Student: The target is a response regulator receiver domain-containing protein from Chitinophaga: MKKKILIVEDEFIVAEDIQLTLQRAGYEVTDIAISVPAAIQSINDRLPELVLLDIFLQGPESGLELGKELDSRAIPFIYLTANNNPQIQAAARRTNPKAFMAKPFRDKDLLANVQRALLAP

The starting binder is a nanobody, numbered sequentially along its chain rather than by an antibody scheme: QVQLVESGGGLVQAGGSLRLSCAASGSSFIFKIMGWYRQAPGKQRDFLAVIHIDGSTEYADSVKGRFTISRDNAKNTAYLQMNSLKVEDTAVYYCAAYGSSYGGKLYWGQGTQVTVSS

In silico complex, binder last:
Amino acid sequence: MKKKILIVEDEFIVAEDIQLTLQRAGYEVTDIAISVPAAIQSINDRLPELVLLDIFLQGPESGLELGKELDSRAIPFIYLTANNNPQIQAAARRTNPKAFMAKPFRDKDLLANVQRALLAP
Amino acid sequence: QVQLVESGGGLVQAGGSLRLSCAASGSSFIFKIMGWYRQAPGKQRDFLAVIHIDGSTEYADSVKGRFTISRDNAKNTAYLQMNSLKVEDTAVYYCAAYGSSYGGKLYWGQGTQVTVSS
């Protein structure tokens, strides 16, 4: 079965590009969620094997809040970020993401990080 | 240095049509995805449609069948044909463009006003 990935991103054109890139590479995208409540509901409906999560989803705290929840559920995730603020990155690192990916990112870098994250320790 | 410039907005009667254009300038590459959004006063910016460089499209349910997105890759330009316009379509319409195979950055236009009068 294809590996299942959830995209959590409130900019739909960006989320659609990520979805297309993942689908072409043979992954299943379970949903595109634009908020923390929608992401949690989507996870409860279909457990993904990896979450791609924008830190600045409706503000920086909400992205970090979801990261903490994913960590507590032992769900692997990668942060997507347009900002290199050291304090935010330090807080995000404490939630144990598999990776940070700076926006903008190349398709090949996205796929490499996804592959590594799914292979686990 | 990359700029997206929307044109074609204006005042139109309900039931009428408008065609919006979004021309990219200052870009040395053709965008992977171009799209249209709109924002009515006091509301969130709503997704309308995207078109990929290969011509494939996606639409929001609210505009499916009435709006058609297209693009001219040689001109790095996207178009939105809006038919059967309703008063609810009144908004500022924004062009967005994203991505290249070497990296993606999200660009926004400054918006064009569309006003649909009853």
């Amino acid at each position: 079965m294809k590996k299942k990935i959830l995209i959590v991103e409130d900019e739909f054109i960006v989320a659609e590009d990520i979805q297309l890139t993942l689908q072409r590479a043979g992954y299943e995208v379970t949903d595109i969620a634009i908020s923390v409540p929608a992401a949690i509901q989507s996870i409860n409906d279909r457990l993904p094997e990896l979450v791609l999560l924008d830190i600045f989803l409706q503000g920086p705290e909400s992205g970090l809040e979801l990261g903490k929840e994913l960590d507590s559920r032992a769900i692997p995730f990668i942060y997507l970020t347009a900002n290199n603020n050291p304090q935010i990155q330090a807080a995000a690192r404490r939630t144990n993401p598999k990776a940070f990916m700076a926006k903008p990112f190349r398709d090949k870098d996205l796929l490499a990080n996804v592959q590594r994250a799914l292979l686990a320790p | 240095q990359v700029q997206l410039v929307e044109s074609g907005g204006g005042l139109v009667q309900a039931g009428g049509s408008l065609r919006l254009s979004c021309a990219a300038s200052g870009s040395s590459f053709i965008f992977k995805i171009m799209g249209w959004y709109r924002q009515a006063p006091g509301k969130q910016r709503d997704f309308l449609a995207v078109i990929h460089i290969d011509g494939s499209t996606e639409y929001a349910d609210s505009v499916k069948g009435r709006f058609t997105i297209s693009r001219d890759n040689a001109k790095n330009t996207a178009y939105l044909q809006m038919n059967s316009l309703k008063v609810e379509d009144t908004a500022v319409y924004y062009c967005a463009a994203y991505g290249s195979s070497y990296g993606g950055k999200l660009y926004w236009g400054q918006g064009t006003q569309v006003t649909v009068s009853s």

How does it sit?

Tutor: All structures and effects here are computed, and none is confirmed by experiment. The binder's Ile33 (CDR1), Val50 (CDR2), Tyr98 and Leu106 (CDR3) gather around Ile13, on a target helix, and framework Tyr37 hydrogen-bonds to that residue's backbone. Binder Phe47 rests on target Phe12, and His52 on target Leu20. Binder Lys32 forms salt bridges with target Asp17 and Asp107, as Asp54 does with target Arg24.

Student: The first step is Tyr102Val, in CDR3, where the tyrosine grazes target Arg106. What does that do to predicted binding?

Tutor: It is essentially unchanged. Valine grazes the same arginine, so the ring probably contributes little. The starting binder remains the working design.

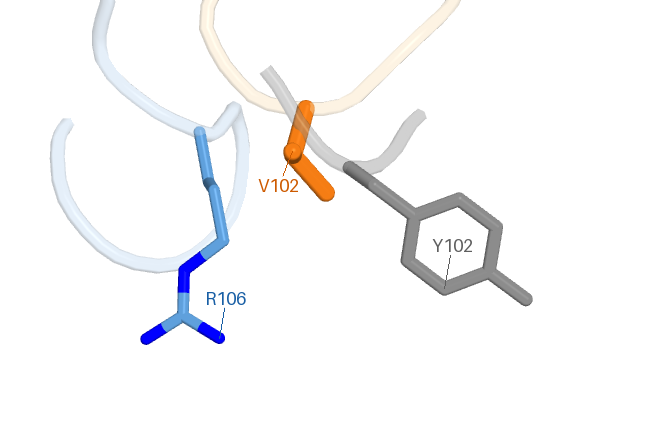
Tyr102Val beside target Arg106, with the old side chain gray, the new one orange and target residues blue. These views use one predicted model apiece and draw its polar contacts as dashes; the text goes by what most predictions agree on, which may be fewer bonds.

Student: Next is Ala96Pro + Tyr102Phe. In CDR3, Ala96 just reaches target Ile13, and Tyr102 target Arg106. Keep, cut or indifferent?

Tutor: Cut; predicted binding worsens, and no reliable pose emerges. Proline may disturb the strand leading into CDR3, though it isn't tested alone.

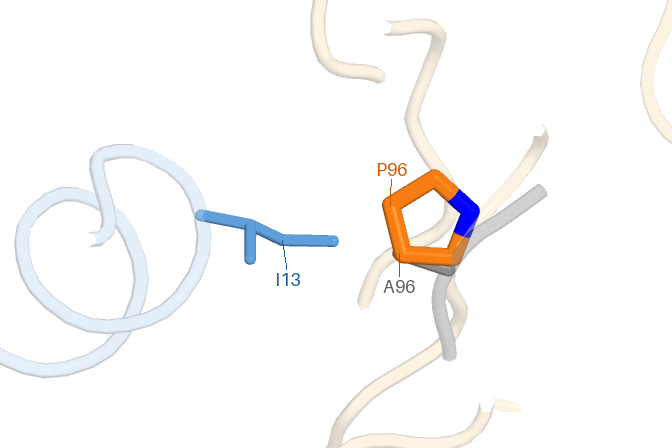
Ala96Pro with target Ile13.

Student: Gly35, in CDR1, lightly touches target Ile13. Would Gly35Leu be expected to hold more firmly?

Tutor: No, less firmly, and the binder's placement becomes uncertain. Having no side chain at 35 probably leaves room for target Ile13, which leucine would crowd.

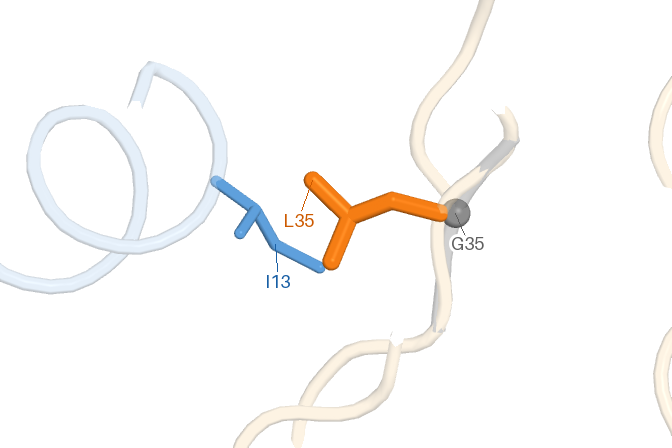
Gly35Leu near target Ile13, laid onto the earlier pose.

Student: Take Ile33Met + Ala97Gln + Gly103Ser + Lys105Arg. Ile33 lies against target Ile13, which Ala97 skims. Gly103 brushes target Phe105 and Arg106, and Lys105 target Pro104. Tighter or looser in the prediction?

Tutor: Looser, with no dependable pose. Longer side chains at 33 and 97 might crowd target Ile13, but the mutations can't be judged separately.

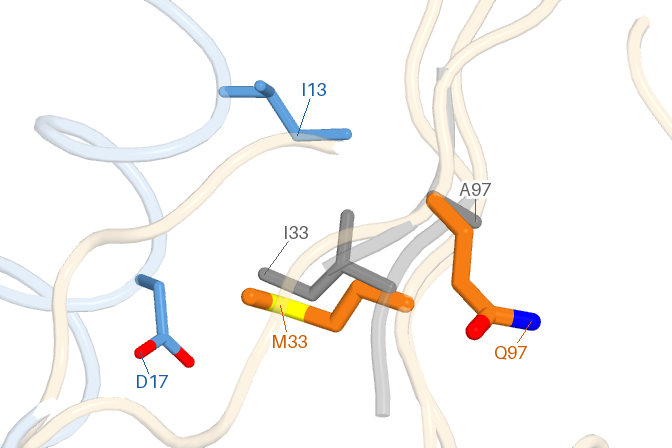
Ile33Met + Ala97Gln near target Ile13 and Asp17, laid onto the earlier pose.

Student: Val50, in CDR2, presses on target Ile13. What follows from Val50Pro?

Tutor: Predicted binding strengthens, and this becomes the working design. Proline itself only brushes target Glu16, but binder Phe47 now packs against target Ile13 and Glu16. The benefit may come from letting that neighboring ring settle closer.

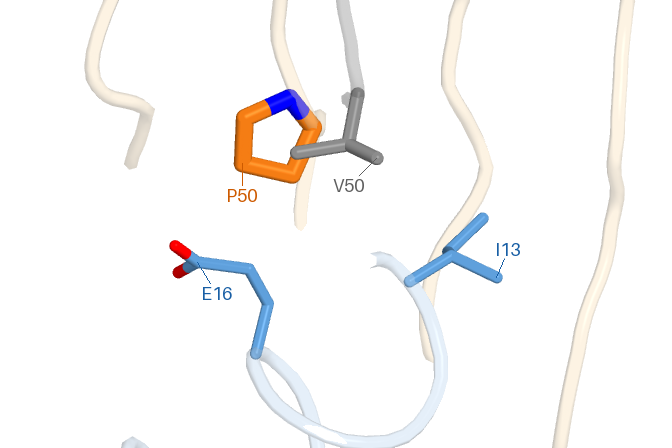
Val50Pro with target Ile13 and Glu16.

Student: Ile33 now sits against target Ile13 and Asp17. What's your call on Ile33Lys?

Tutor: Cut; predicted binding is far worse, with no trustworthy pose. An acidic neighbor might seem to invite lysine, but the mutation probably buries a charge where target Ile13 needs a hydrophobic partner.

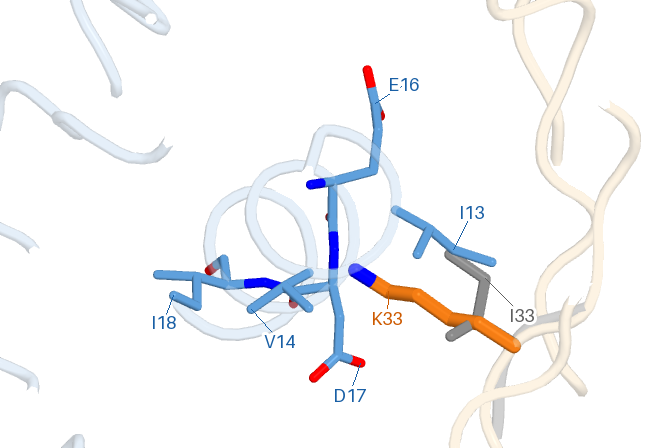
Ile33Lys among target Ile13, Glu16 and Asp17, laid onto the earlier pose.

Student: Consider Ile33Leu + Ser101Gly + Tyr102Leu + Leu106Lys. Ile33 meets target Ile13 and Asp17, Leu106 meets target Glu11 and Ile13, and Ser101 and Tyr102 graze target Arg106. Is a firmer hold predicted?

Tutor: No, a much weaker one, and the pose is unresolved. Two hydrophobic partners of target Ile13 change together, one gaining a charge. That is a plausible cause, though no mutation is isolated.

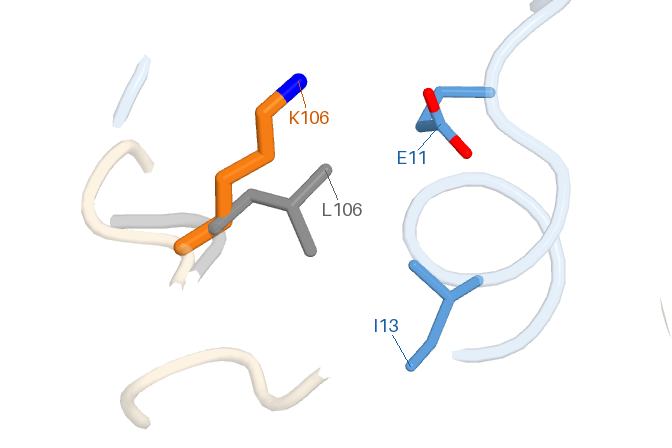
Leu106Lys near target Glu11 and Ile13, laid onto the earlier pose.

Student: Lys32, in CDR1, lies along target Asp17, pairs with it and Asp107, and hydrogen-bonds to target Thr21. Is modelled binding tighter or looser after Lys32Arg?

Tutor: Neither, really. Arginine keeps both salt bridges while giving up the packing and the Thr21 bond, which suggests that positive charge is what matters. Lysine stays.

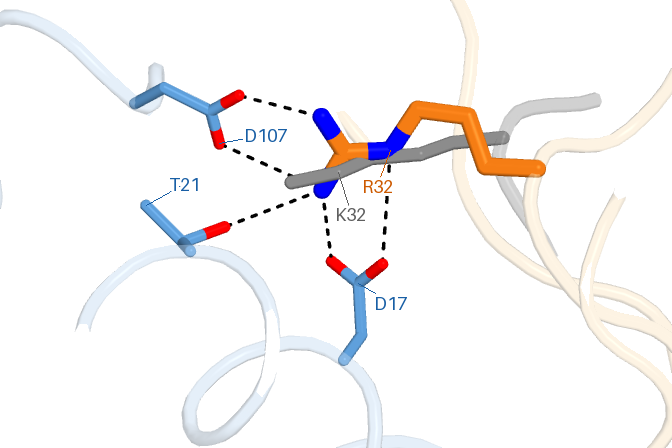
Lys32Arg with target Asp17, Thr21 and Asp107.

Student: Gly35 and Ala97 both sit just within reach of target Ile13. What is the effect of Gly35Val + Ala97Asp?

Tutor: Predicted binding becomes much weaker, and no convincing pose appears. Added bulk at 35 or an acid beside hydrophobic target Ile13 could each be responsible.

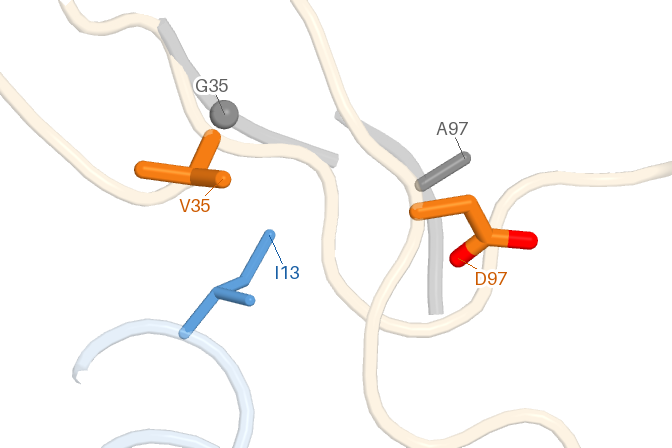
Gly35Val + Ala97Asp near target Ile13, laid onto the earlier pose.

Student: Ser100, in CDR3, has no consistent contact with the target. Keep or cut Ser100Gly?

Tutor: Indifferent; predicted binding is flat. Glycine skims target Asp17, Pro104 and Phe105, apparently too lightly to matter. The working design keeps serine.

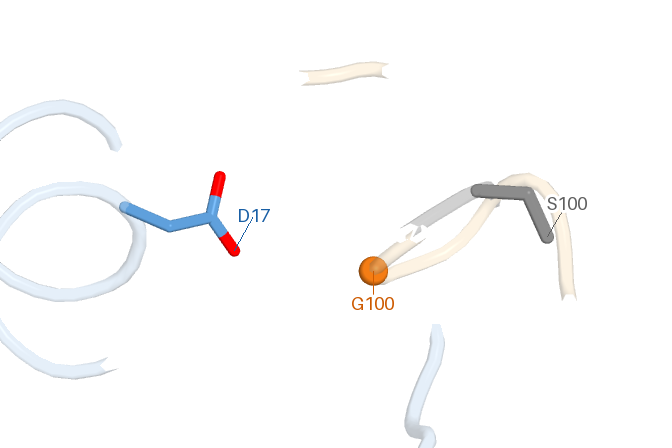
Ser100Gly near target Asp17, with the old binder laid onto the new pose.

Student: Now Phe29Ser + Glu58Arg + Gly103Glu + Leu106Val. Phe29, in CDR1, makes no steady contact, and Glu58, in CDR2, is close to target Glu16. Gly103 brushes target Pro104, Phe105 and Arg106, and Leu106 rests on target Glu11 and Ile13. Would the modelled hold be firmer?

Tutor: Yes, much firmer, and all four enter the working design. Arg58 packs against target Glu16 and forms a salt bridge with it. Val106 keeps target Ile13, Glu103 grazes target Lys103 and Pro104, and Ser29 stays clear. Binder Lys32 loses its bond to target Thr21. Turning repulsion into attraction at 58 is an appealing explanation, but this step can't assign credit.

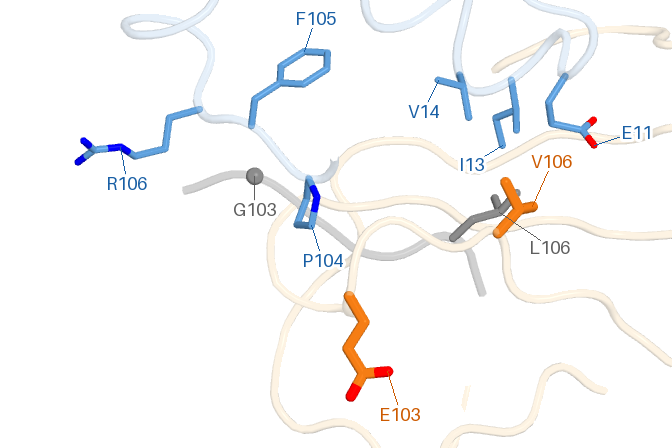
Leu106Val + Gly103Glu with target Glu11, Ile13, Pro104 and Phe105.

Student: Gly104, in CDR3, lightly meets target Lys103 and Pro104. Does Gly104Val look tighter or looser?

Tutor: Looser in the prediction, so glycine stays. Valine packs against both of those residues and target Ala82, so the contacts don't explain the loss. Perhaps the loop needs glycine's backbone freedom.

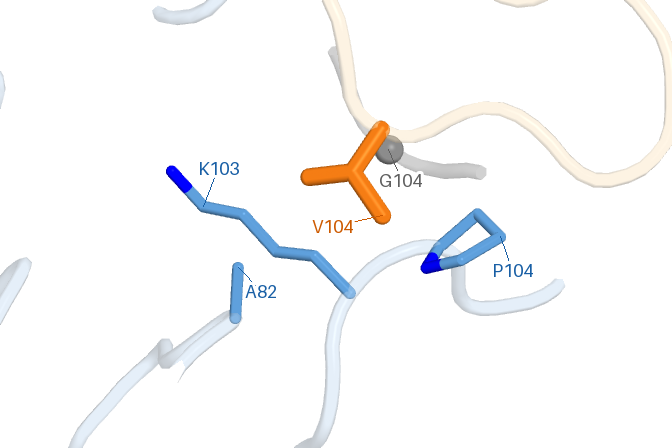
Gly104Val with target Ala82, Lys103 and Pro104.

Student: Ile33 now contacts target Ile13, Glu16 and Asp17. What does Ile33Leu do alone?

Tutor: Predicted binding weakens. Leucine keeps target Ile13 and Asp17 but loses Glu16, and binder Tyr37 stops packing on target Ile13. The two side chains are isomers, so shape appears to matter here as well as hydrophobicity.

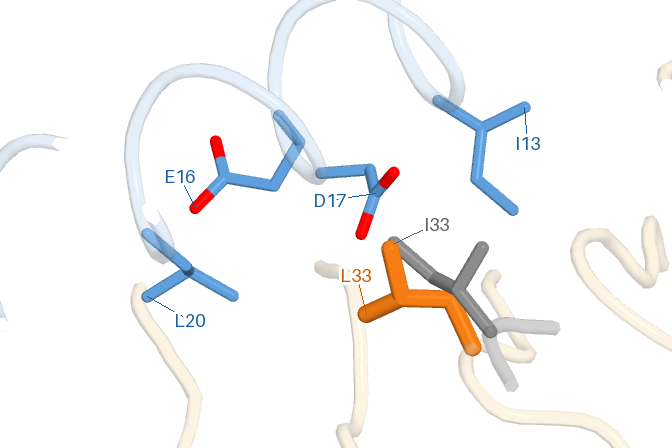
Ile33Leu with target Ile13, Glu16 and Asp17.

Student: What about Pro50Ile + Asp54Lys + Tyr98His + Val106Arg? Pro50 rests on target Glu16, and Asp54 pairs with target Arg24. Tyr98 covers target Ile13, Val14 and Asp17, and Val106 also meets target Ile13. Keep or cut?

Tutor: Cut; predicted binding drops sharply, leaving no credible pose. Lys54 would face a like charge, while His98 and Arg106 would make the surroundings of target Ile13 more polar. Any of these could contribute.

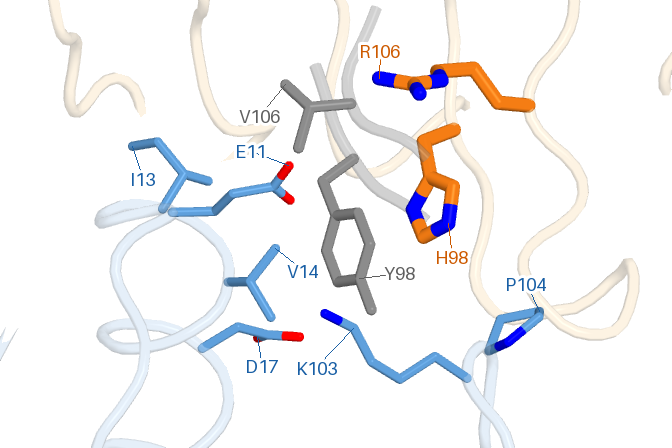
Tyr98His + Val106Arg near target Glu11, Ile13, Val14 and Asp17.

Student: With Ala97 skimming target Ile13 and Tyr98 spanning target Ile13, Val14 and Asp17, would Ala97Ile + Tyr98Ser be expected to grip more firmly?

Tutor: No, far less firmly. Ile97 still only skims target Ile13, and Ser98 trades the ring's packing for a hydrogen bond to target Asp17. Binder Tyr102 gains contact with target Phe105, but Ser56 loses a bond to target Arg24, and Arg58 its packing on target Glu16. The missing ring is a likely cause, though Ile97 may share the blame.

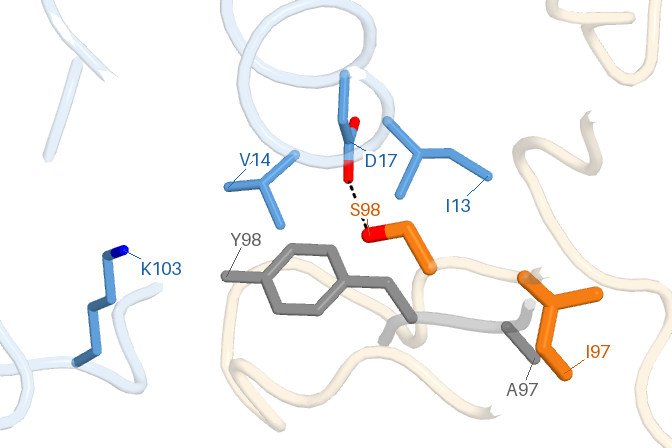
Ala97Ile + Tyr98Ser with target Ile13, Val14 and Asp17.

Student: At this point Ser100 grazes target Pro104, and Tyr102 has no lasting contact. Is Ser100Gly + Tyr102Lys predicted to be tighter or looser?

Tutor: Tighter, and both join the working design. Gly100 brushes target Asp17. Lys102 and binder Ser101 form backbone-to-backbone hydrogen bonds with target Phe105, and Ser101 also packs against it. That seems to outweigh losing the packing of Tyr37 and Phe47 on target Ile13, and Ser56's bond to target Arg24. Ser100Gly was neutral alone, but in a different background, so neither mutation gets sole credit.

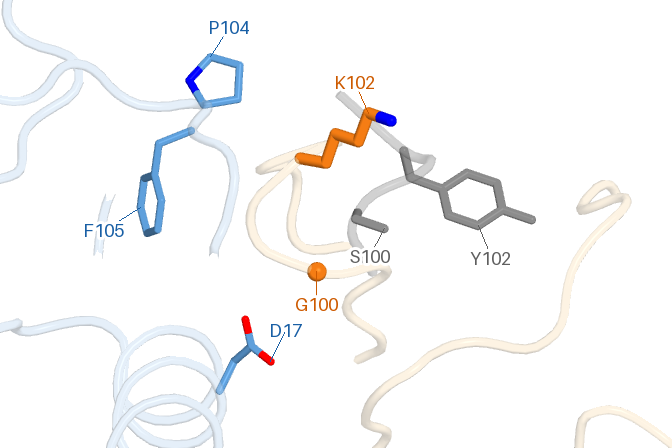
Ser100Gly + Tyr102Lys with target Asp17, Pro104 and Phe105, the old binder laid onto the new pose.

Student: Pro50 rests on target Glu16, and Arg58 forms a salt bridge with it. What comes of Pro50Val + Arg58Glu?

Tutor: Predicted binding weakens, so the working design stands. Val50 packs against target Phe12, Ile13 and Glu16, while Glu58 puts a negative charge against that same glutamate. Repulsion is a plausible cost, but valine also fared worse than proline earlier, so both reversions may matter.

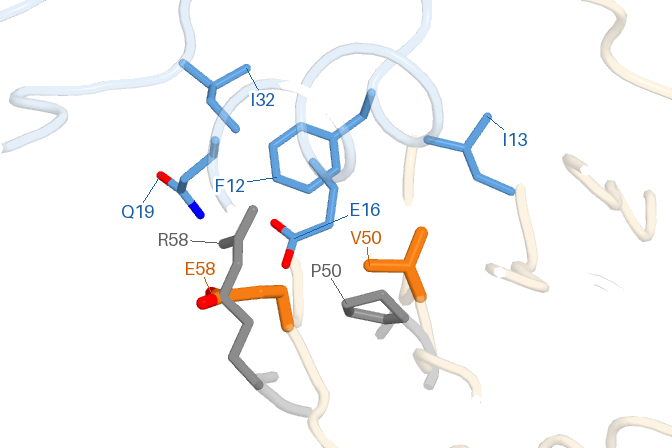
Pro50Val + Arg58Glu with target Phe12, Ile13 and Glu16.

Student: Which design is best overall?

Tutor: The one carrying Phe29Ser + Val50Pro + Glu58Arg + Ser100Gly + Tyr102Lys + Gly103Glu + Leu106Val. It is predicted to bind far better than the start, with moderate confidence in its interface.

Its sequence is: QVQLVESGGGLVQAGGSLRLSCAASGSSSIFKIMGWYRQAPGKQRDFLAPIHIDGSTRYADSVKGRFTISRDNAKNTAYLQMNSLKVEDTAVYYCAAYGGSKEGKVYWGQGTQVTVSS

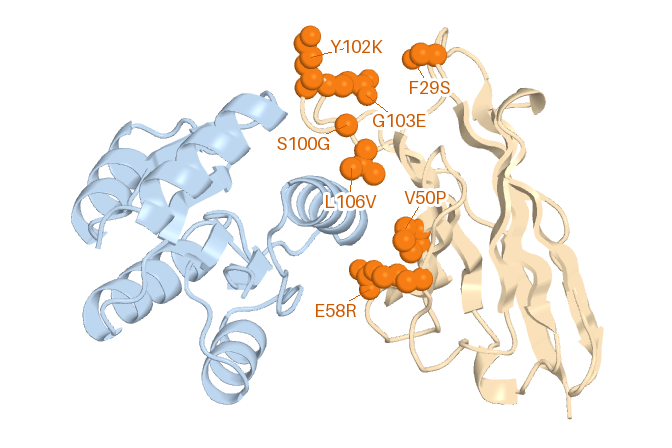
The whole final complex, target pale blue and binder pale orange, with side chains that differ from the start as orange spheres.

Student: So what does this target want from a binder?

Tutor: The predictions favor a close hydrophobic fit around target Ile13: isoleucine at binder position 33, tyrosine at 98 and a nonpolar residue such as valine at 106, with small residues at 35 and 97. Proline is preferred to valine at 50, and framework Tyr37, Phe47 and Trp108 meet the target's Glu11-to-Ile13 stretch.

Around that core they favor complementary charges: lysine or arginine at 32 for target Asp17 and Asp107, arginine at 58 for target Glu16, and aspartate at 54 for target Arg24, though the last two are never varied alone. In CDR3 they favor glycine at 104 and a backbone at 101 and 102 that can hydrogen-bond to target Phe105.

They argue against charge at 33, bulk at 35 and probably like charges facing each other. Extra contact alone, as with valine at 104, is no guarantee of better predicted binding.